A nanobody against Anopheles AGAP000670-PA, one substitution at a time

The target, AGAP000670-PA from Anopheles (possibly one domain of the full protein): MLRPLALLPSCILRRTTVSVSTRRNTMATDGSGTAPATTPTATDNEYSVAFVTTPDSAVATKLARQLVERKLVACVNIIPGLTSIYSWEDKINEDPEVLMMLKTRTDRVEEVIRFVRESHPYSVAEVIAMPIAAGNPPYLDWIGKTVPKRDG

The starting binder, a 122-residue nanobody: QVQLQESGGGSVQPGGSLTLSCAASGYTDKIKFMGWFRQAPGKENEGVAAINAGNGVTTYADSVKGRFTISRDNAKDTVYLRMNSLKPEDTAIYYCASTVGRRWSRDKVTYWGQGTQVTVSS

Predicted structure:
Amino acid sequence: MLRPLALLPSCILRRTTVSVSTRRNTMATDGSGTAPATTPTATDNEYSVAFVTTPDSAVATKLARQLVERKLVACVNIIPGLTSIYSWEDKINEDPEVLMMLKTRTDRVEEVIRFVRESHPYSVAEVIAMPIAAGNPPYLDWIGKTVPKRDG
Amino acid sequence: QVQLQESGGGSVQPGGSLTLSCAASGYTDKIKFMGWFRQAPGKENEGVAAINAGNGVTTYADSVKGRFTISRDNAKDTVYLRMNSLKPEDTAIYYCASTVGRRWSRDKVTYWGQGTQVTVSS
Repeated sequence: MLRPLALLPSCILRRTTVSVSTRRNTMATDGSGTAPATTPTATDNEYSVAFVTTPDSAVATKLARQLVERKLVACVNIIPGLTSIYSWEDKINEDPEVLMMLKTRTDRVEEVIRFVRESHPYSVAEVIAMPIAAGNPPYLDWIGKTVPKRDG
Repeated sequence: QVQLQESGGGSVQPGGSLTLSCAASGYTDKIKFMGWFRQAPGKENEGVAAINAGNGVTTYADSVKGRFTISRDNAKDTVYLRMNSLKPEDTAIYYCASTVGRRWSRDKVTYWGQGTQVTVSS
């Protein structure tokens, strides 16, 4: 299995000035200035993390492979050992589960949700997402190169 | 209350085929899964196959994958278990089951049928 982090281009590392956002110079104009106040040191909500729970590792692995093969996500972490406690039809359930952590483009999240809904063995699948506020720029760039933008 | 009525059981030679059906009646609006369990002599009750009433995703026990197919009639509250390439070890009482739960498992079954005998004689 290839390690994608080992393939990151070194010439992009010149963007490792994330901490510069705390010492911004005044080259930006906002409503009272001449240039935008910020240079993006965060993702501008271009990338998202999503979470899916499954009944076991076999379901998680099958869904993960399908999502990656379809280029709907860049990566899925499969985290075993989850215990889920919830109320359903007036009964408290305590179920062993597996957590999937997905990384993808924000504009593909709707497709990911739909794919999981249609493929998941549960009656109500857990598929939730949130934007990645900040991250390692070469890793985020890799997500973008791996997952095509949603195309009409 | 939901009632489940199985049919289609019987005797067949090894390699033969049978189709079981299960009709659900009563207040079926909350049913999320329908499927089959079986109890062979001297063995624990085991899940065989299930179908998600919402998205149609099916699950199968490893011992029956590729030989059994579960399907659902969208217009009826009826599921079918088509059993091909039957083996003597498939001999069991087959129970239709349904659940209103979020996932399919024996401990979450809400309603059980009465069972139908399948015998594969060699």

Residues are numbered sequentially along each chain, not by an antibody numbering scheme. All structures and binding outcomes described here were predicted by computation, and none came from an assay.

The site had two neighbouring parts. One was a set of target strands and adjoining loops, presenting the aromatic Y86 and W88, the polar N93 and the acidic E89, D95 and E97. The other ran from a helix, at R117 to S119, into a loop containing H120, P121, Y122, S123 and V124. In the starting model, the binder's CDR2 lay against the helix and the beginning of that loop, CDR1 reached from the loop to the target's E89, and CDR3 spanned both parts. Each design was made from the best one so far, the baseline, and compared with it.

With A53->L, the complex was predicted to be more tightly bound. Position 53 is in the binder's CDR2, and neither alanine nor leucine made a steady contact with the target, so the contacts do not explain the gain. The larger hydrophobic side chain may have helped settle CDR2, but that is conjecture. L53 became part of the baseline.

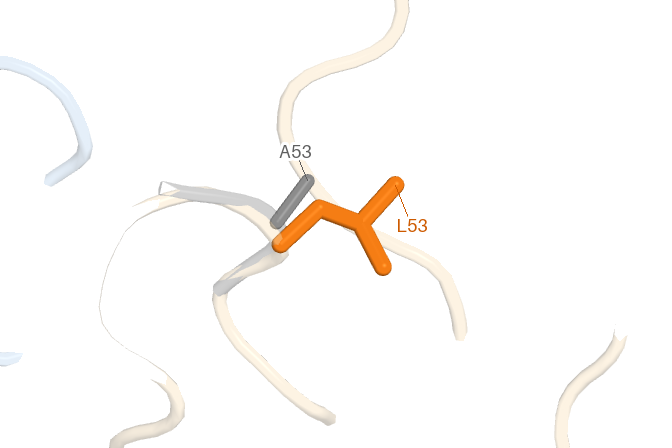
A53->L, with no target residue near enough to draw; in the close-ups the old side chain is gray, the new one orange and target residues blue. Only one of the repeated predictions is pictured each time, with dashes for its possible hydrogen bonds; the text goes by what most predictions agree on, which may be fewer bonds.

Variant R103->G showed a large loss in predicted affinity. In the baseline, this CDR3 arginine lay against the target's P55, D95 and Y122, formed a salt bridge with D95, and hydrogen-bonded to Y122 and the backbone of P96. With glycine, the binder could not be placed on the target with confidence. Removing a side chain that tied the strands to the Y122 loop was the likely cause, and arginine stayed.

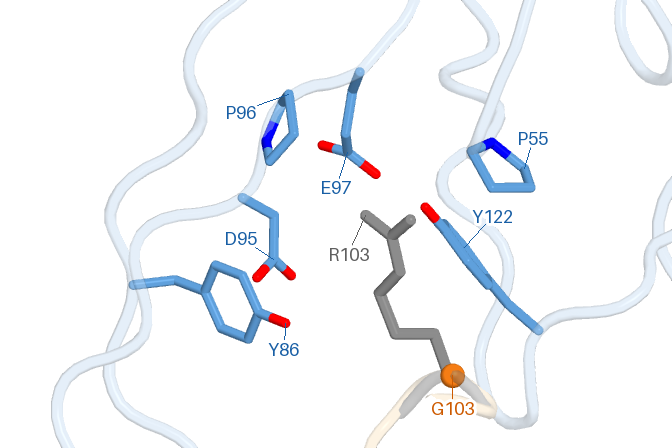
R103->G, shown with target residues including P55, D95, P96 and Y122.

When R103->K was introduced, binding was predicted to weaken. Lysine kept the positive charge and still rested against the target's Y122, but the salt bridge to D95, the hydrogen bonds and the contact with P55 were gone. Charge alone was evidently not enough. Arginine's flat guanidinium group reaches farther and can donate hydrogen bonds in several directions at once, which probably let it serve both D95 and the nearby backbone. The baseline was unchanged.

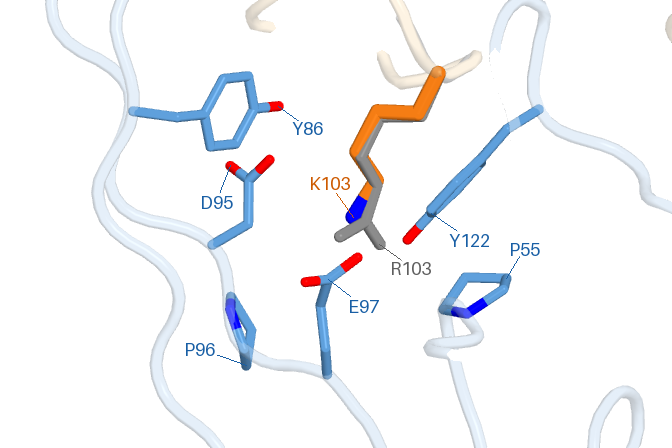
R103->K, with the target's P55, D95, P96 and Y122 among the residues drawn.

With R102->G, the modelled complex seemed far more loosely bound. This neighbouring CDR3 arginine had been nestled against the target's Y86, W88 and Y122, with a salt bridge to E97 and a hydrogen bond to the backbone of V124, while its own backbone bonded to S123. Aromatic rings beside a carboxylate suit arginine well, since they accommodate both its long stem and its charged tip. The glycine variant gave no reliable binding arrangement and was dropped.

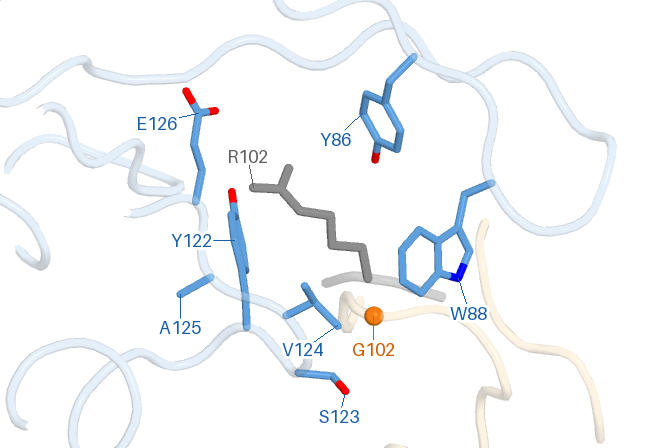
R102->G, shown with the target's Y86, W88, Y122, S123 and V124.

Variant F33->W came out with a large loss in computed affinity. The phenylalanine, in CDR1, had sat against the target's P121, Y122 and S123, and with tryptophan there was no dependable model of the complex in which to examine new contacts. Both residues are aromatic, so I would infer that the bulkier indole did not fit the space against this loop. F33 was retained.

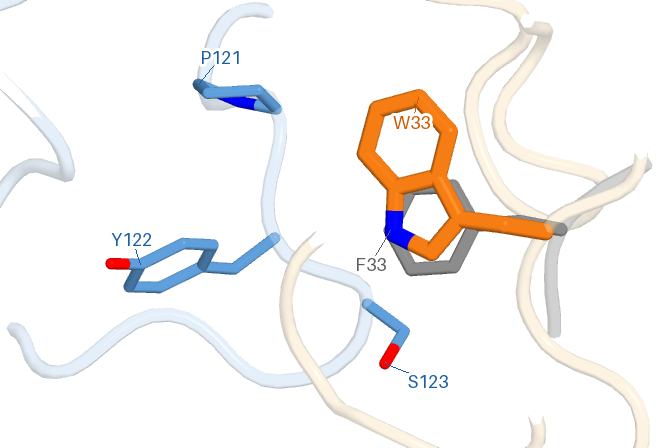
F33->W beside the target's P121, Y122 and S123.

On introducing G101->A, binding was predicted to improve. This CDR3 residue made a backbone hydrogen bond to the target's S123 both before and after, so no new contact accounted for the gain. Alanine has fewer backbone conformations open to it than glycine, and it may have helped hold the loop in its bound shape just ahead of R102. The baseline now carried A53->L/G101->A.

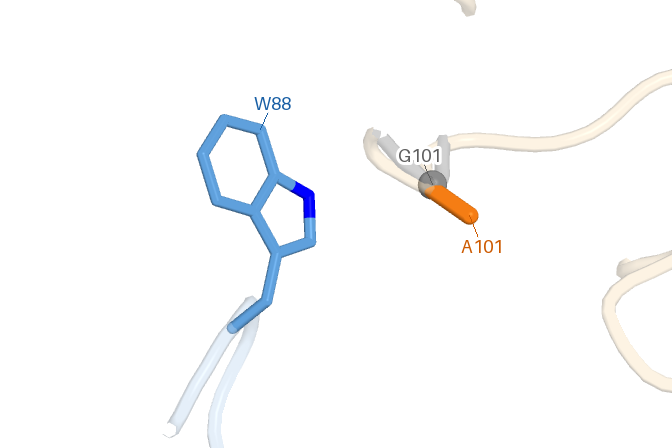
G101->A, with the target's W88 drawn nearby.

With V100->T, the predicted complex seemed about as tightly bound as the baseline. Valine, in CDR3, had leaned on the target's E89 and made a backbone hydrogen bond to W88. Threonine, similar in shape but carrying a hydroxyl, kept the backbone bond and hydrogen-bonded to E89. Meanwhile the salt bridge from the binder's K30 to that same glutamate disappeared. One polar interaction may simply have been traded for another, and valine stayed.

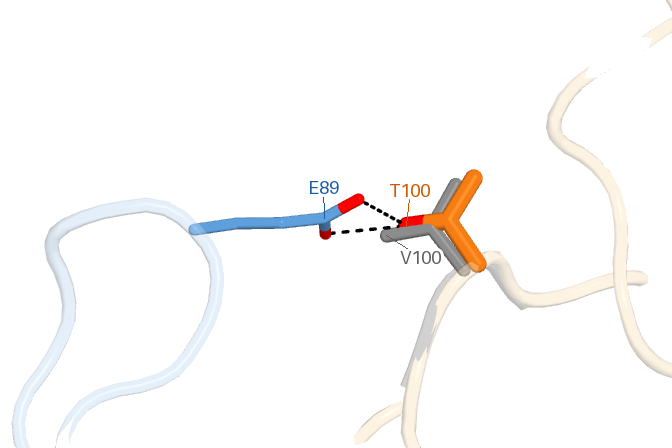
V100->T next to the target's E89.

Variant K30->R gave essentially no change in predicted affinity. Either side chain at this CDR1 position formed a salt bridge with the target's E89. In contrast to position 103, the job here appeared to be a simple pairing of charges, for which arginine's extra hydrogen-bonding capacity offered no advantage. The baseline kept its lysine.

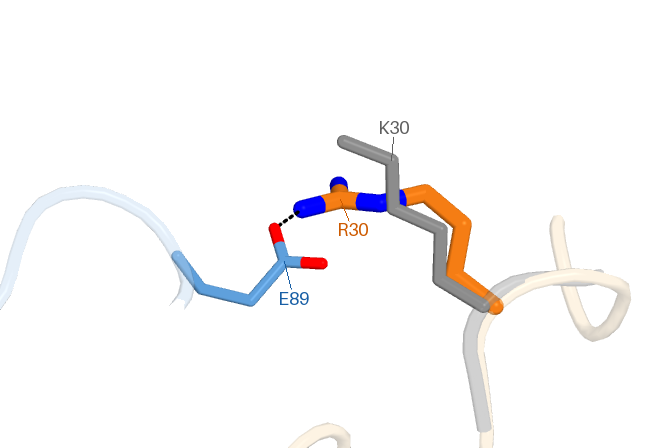
K30->R, shown with the target's E89.

When R102->G was introduced again, now with A101 beside it, binding was predicted to weaken greatly. The arginine had the same aromatic neighbours, salt bridge to the target's E97 and bonds to S123 and V124 as before, and without it the binder again had no convincing placement. Whatever A101 contributed did not compensate. Glycine both removes the side chain and frees the backbone, so those effects could not be separated. R102 remained.

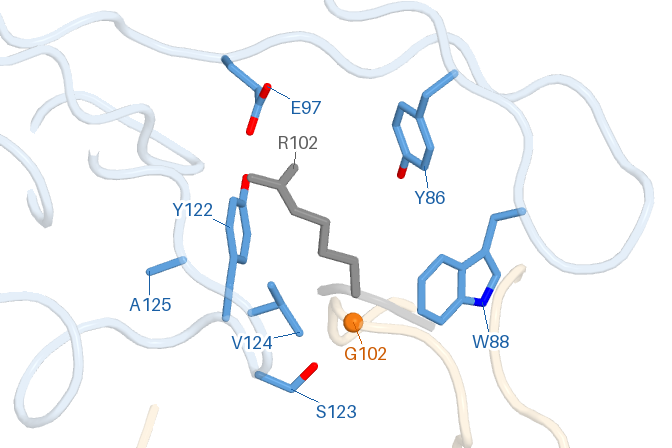
R102->G, with target residues including Y86, W88, E97 and Y122.

With R103->H, the complex was predicted to be much more loosely bound. Histidine still touched the target's D95 and Y122 and made a hydrogen bond to D95. However, it lacked arginine's salt bridge, its contact with P55 and its hydrogen bonds to Y122 and the P96 backbone. Histidine is shorter and mostly uncharged at neutral pH. Taken with glycine and lysine, this suggested that the position needed reach, charge and hydrogen-bonding geometry together. Arginine was kept.

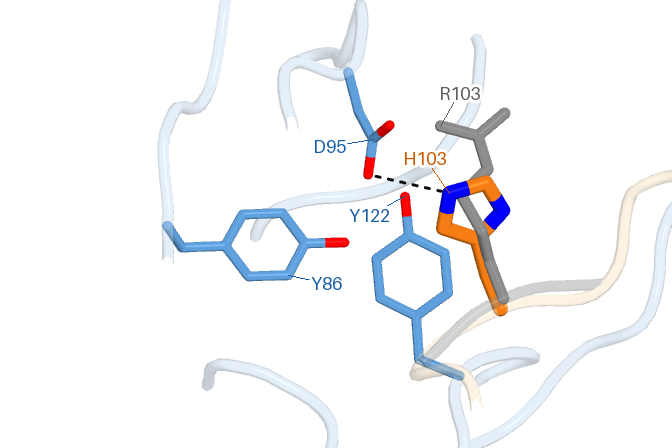
R103->H, with the old binder laid onto the new pose and the target's Y86, D95 and Y122 drawn.

Variant K32->N left the computed affinity about where it was. The CDR1 lysine had rested against the target's S123 without forming a salt bridge, and asparagine rested there too. A shorter, neutral side chain could apparently supply this contact equally well, so the positive charge seemed to matter little. The substitution was not carried forward.

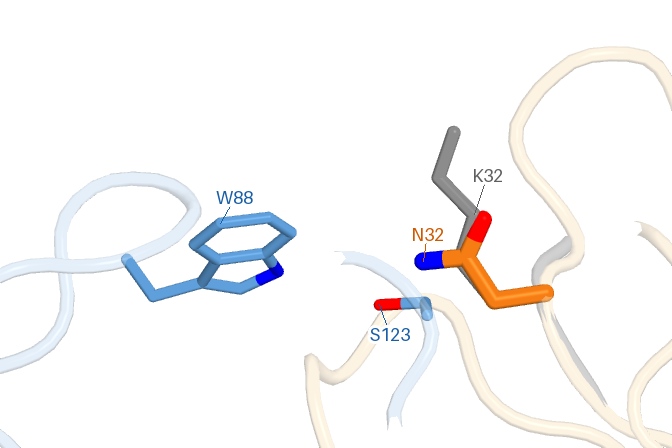
K32->N, shown with the target's W88 and S123.

When R103->G was repeated on the baseline containing A101, binding was expected to weaken sharply. Arginine's interactions with the target's P55, D95, P96 and Y122 were once more replaced by a complex too uncertain to interpret. The dependence on R103 therefore held with either residue at position 101, and the baseline stood.

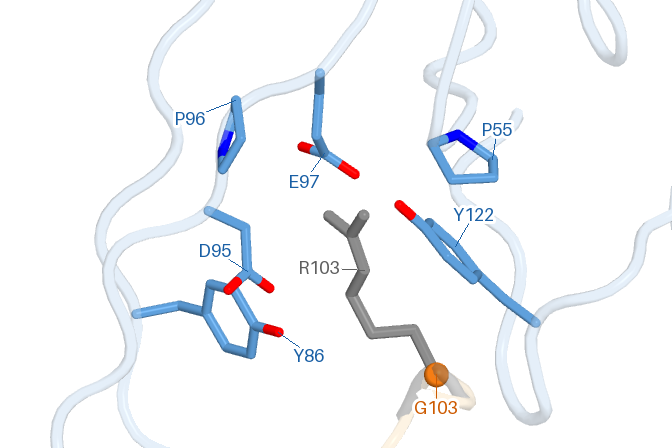
R103->G, with target residues P55, Y86, D95, P96, E97 and Y122.

With K108->L, the modelled complex seemed far more loosely bound. This CDR3 lysine had hydrogen-bonded to the target's N93 and formed a salt bridge with D95, whereas leucine only grazed N93. The effects spread: the binder's R103 lost its contact with P55 and its bond to the P96 backbone, and V57 in CDR2 lost contact with H120. A hydrocarbon side chain cannot satisfy an amide and a carboxylate, and the wider losses suggested that K108 also helped seat the binder. Lysine stayed.

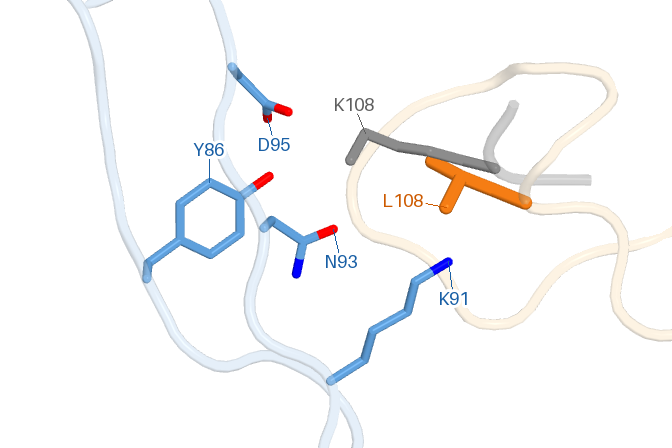
K108->L, shown with the target's Y86, K91, N93 and D95.

Variant N52->V produced a gain in predicted affinity. In the baseline, this CDR2 asparagine had hydrogen-bonded to the backbone of the target's P121 and Y122. Valine gave up those bonds and sat against P121 instead. A proline ring offers a good nonpolar surface, and hydrogen bonds at an interface must repay the cost of stripping water from both partners, so a compact hydrophobic contact was plausibly the better bargain. V52 joined the baseline.

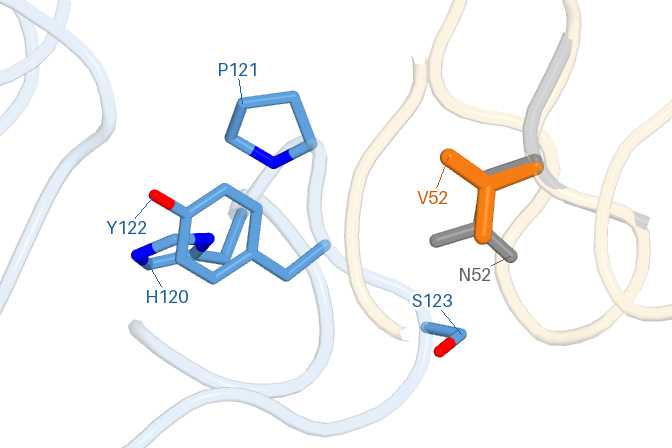
N52->V beside the target's H120, P121, Y122 and S123.

On introducing S105->A, binding was predicted to stay about the same. Although position 105 is in CDR3, neither serine nor alanine made a sustained contact with the target, consistent with the hydroxyl having little role in binding. Serine was left in place.

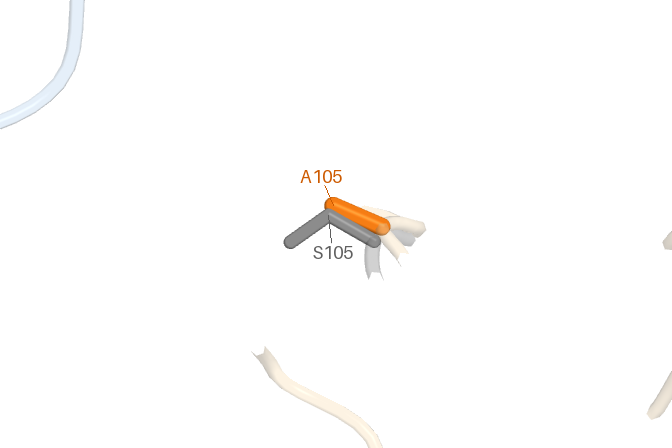
S105->A, with no target residue close enough to be drawn.

The best design overall was N52->V/A53->L/G101->A. It was predicted to bind far better than the starting nanobody, and its interface was modelled with confidence.

Its sequence: QVQLQESGGGSVQPGGSLTLSCAASGYTDKIKFMGWFRQAPGKENEGVAAIVLGNGVTTYADSVKGRFTISRDNAKDTVYLRMNSLKPEDTAIYYCASTVARRWSRDKVTYWGQGTQVTVSS

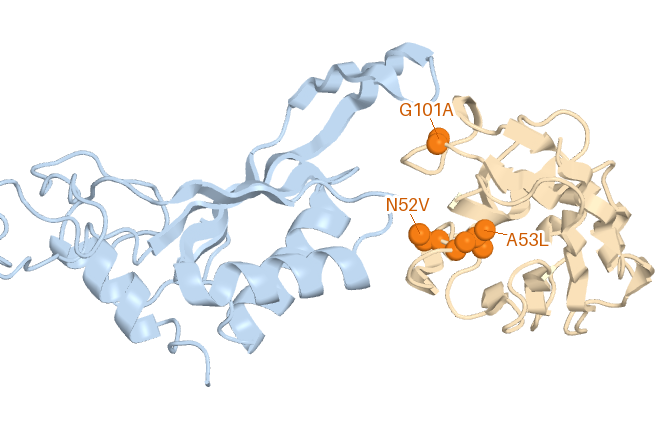
The whole final complex, with the target in pale blue, the binder in pale orange and the side chains that differ from the start as orange spheres.

For this target, the predictions favor an interface carried by basic CDR3 residues. They call for arginine at binder position 102, against the target's Y86, W88 and Y122 and paired with E97, and arginine at 103, linking D95 and the P96 backbone to Y122. They also favor lysine at 108, facing N93 and D95. Against the target's P121 loop they prefer hydrophobic side chains of measured size, phenylalanine at 33 and valine at 52. The binder's N55 and V57 also met this loop and the preceding helix, but were never varied.

Leucine at 53 and alanine at 101 were favored as well, perhaps for supporting the binder's own loops. There was latitude for lysine or arginine at 30, lysine or asparagine at 32, valine or threonine at 100, and serine or alanine at 105. The predictions argue against glycine at 102, against glycine, histidine or even lysine at 103, against leucine at 108, and against enlarging F33 to tryptophan.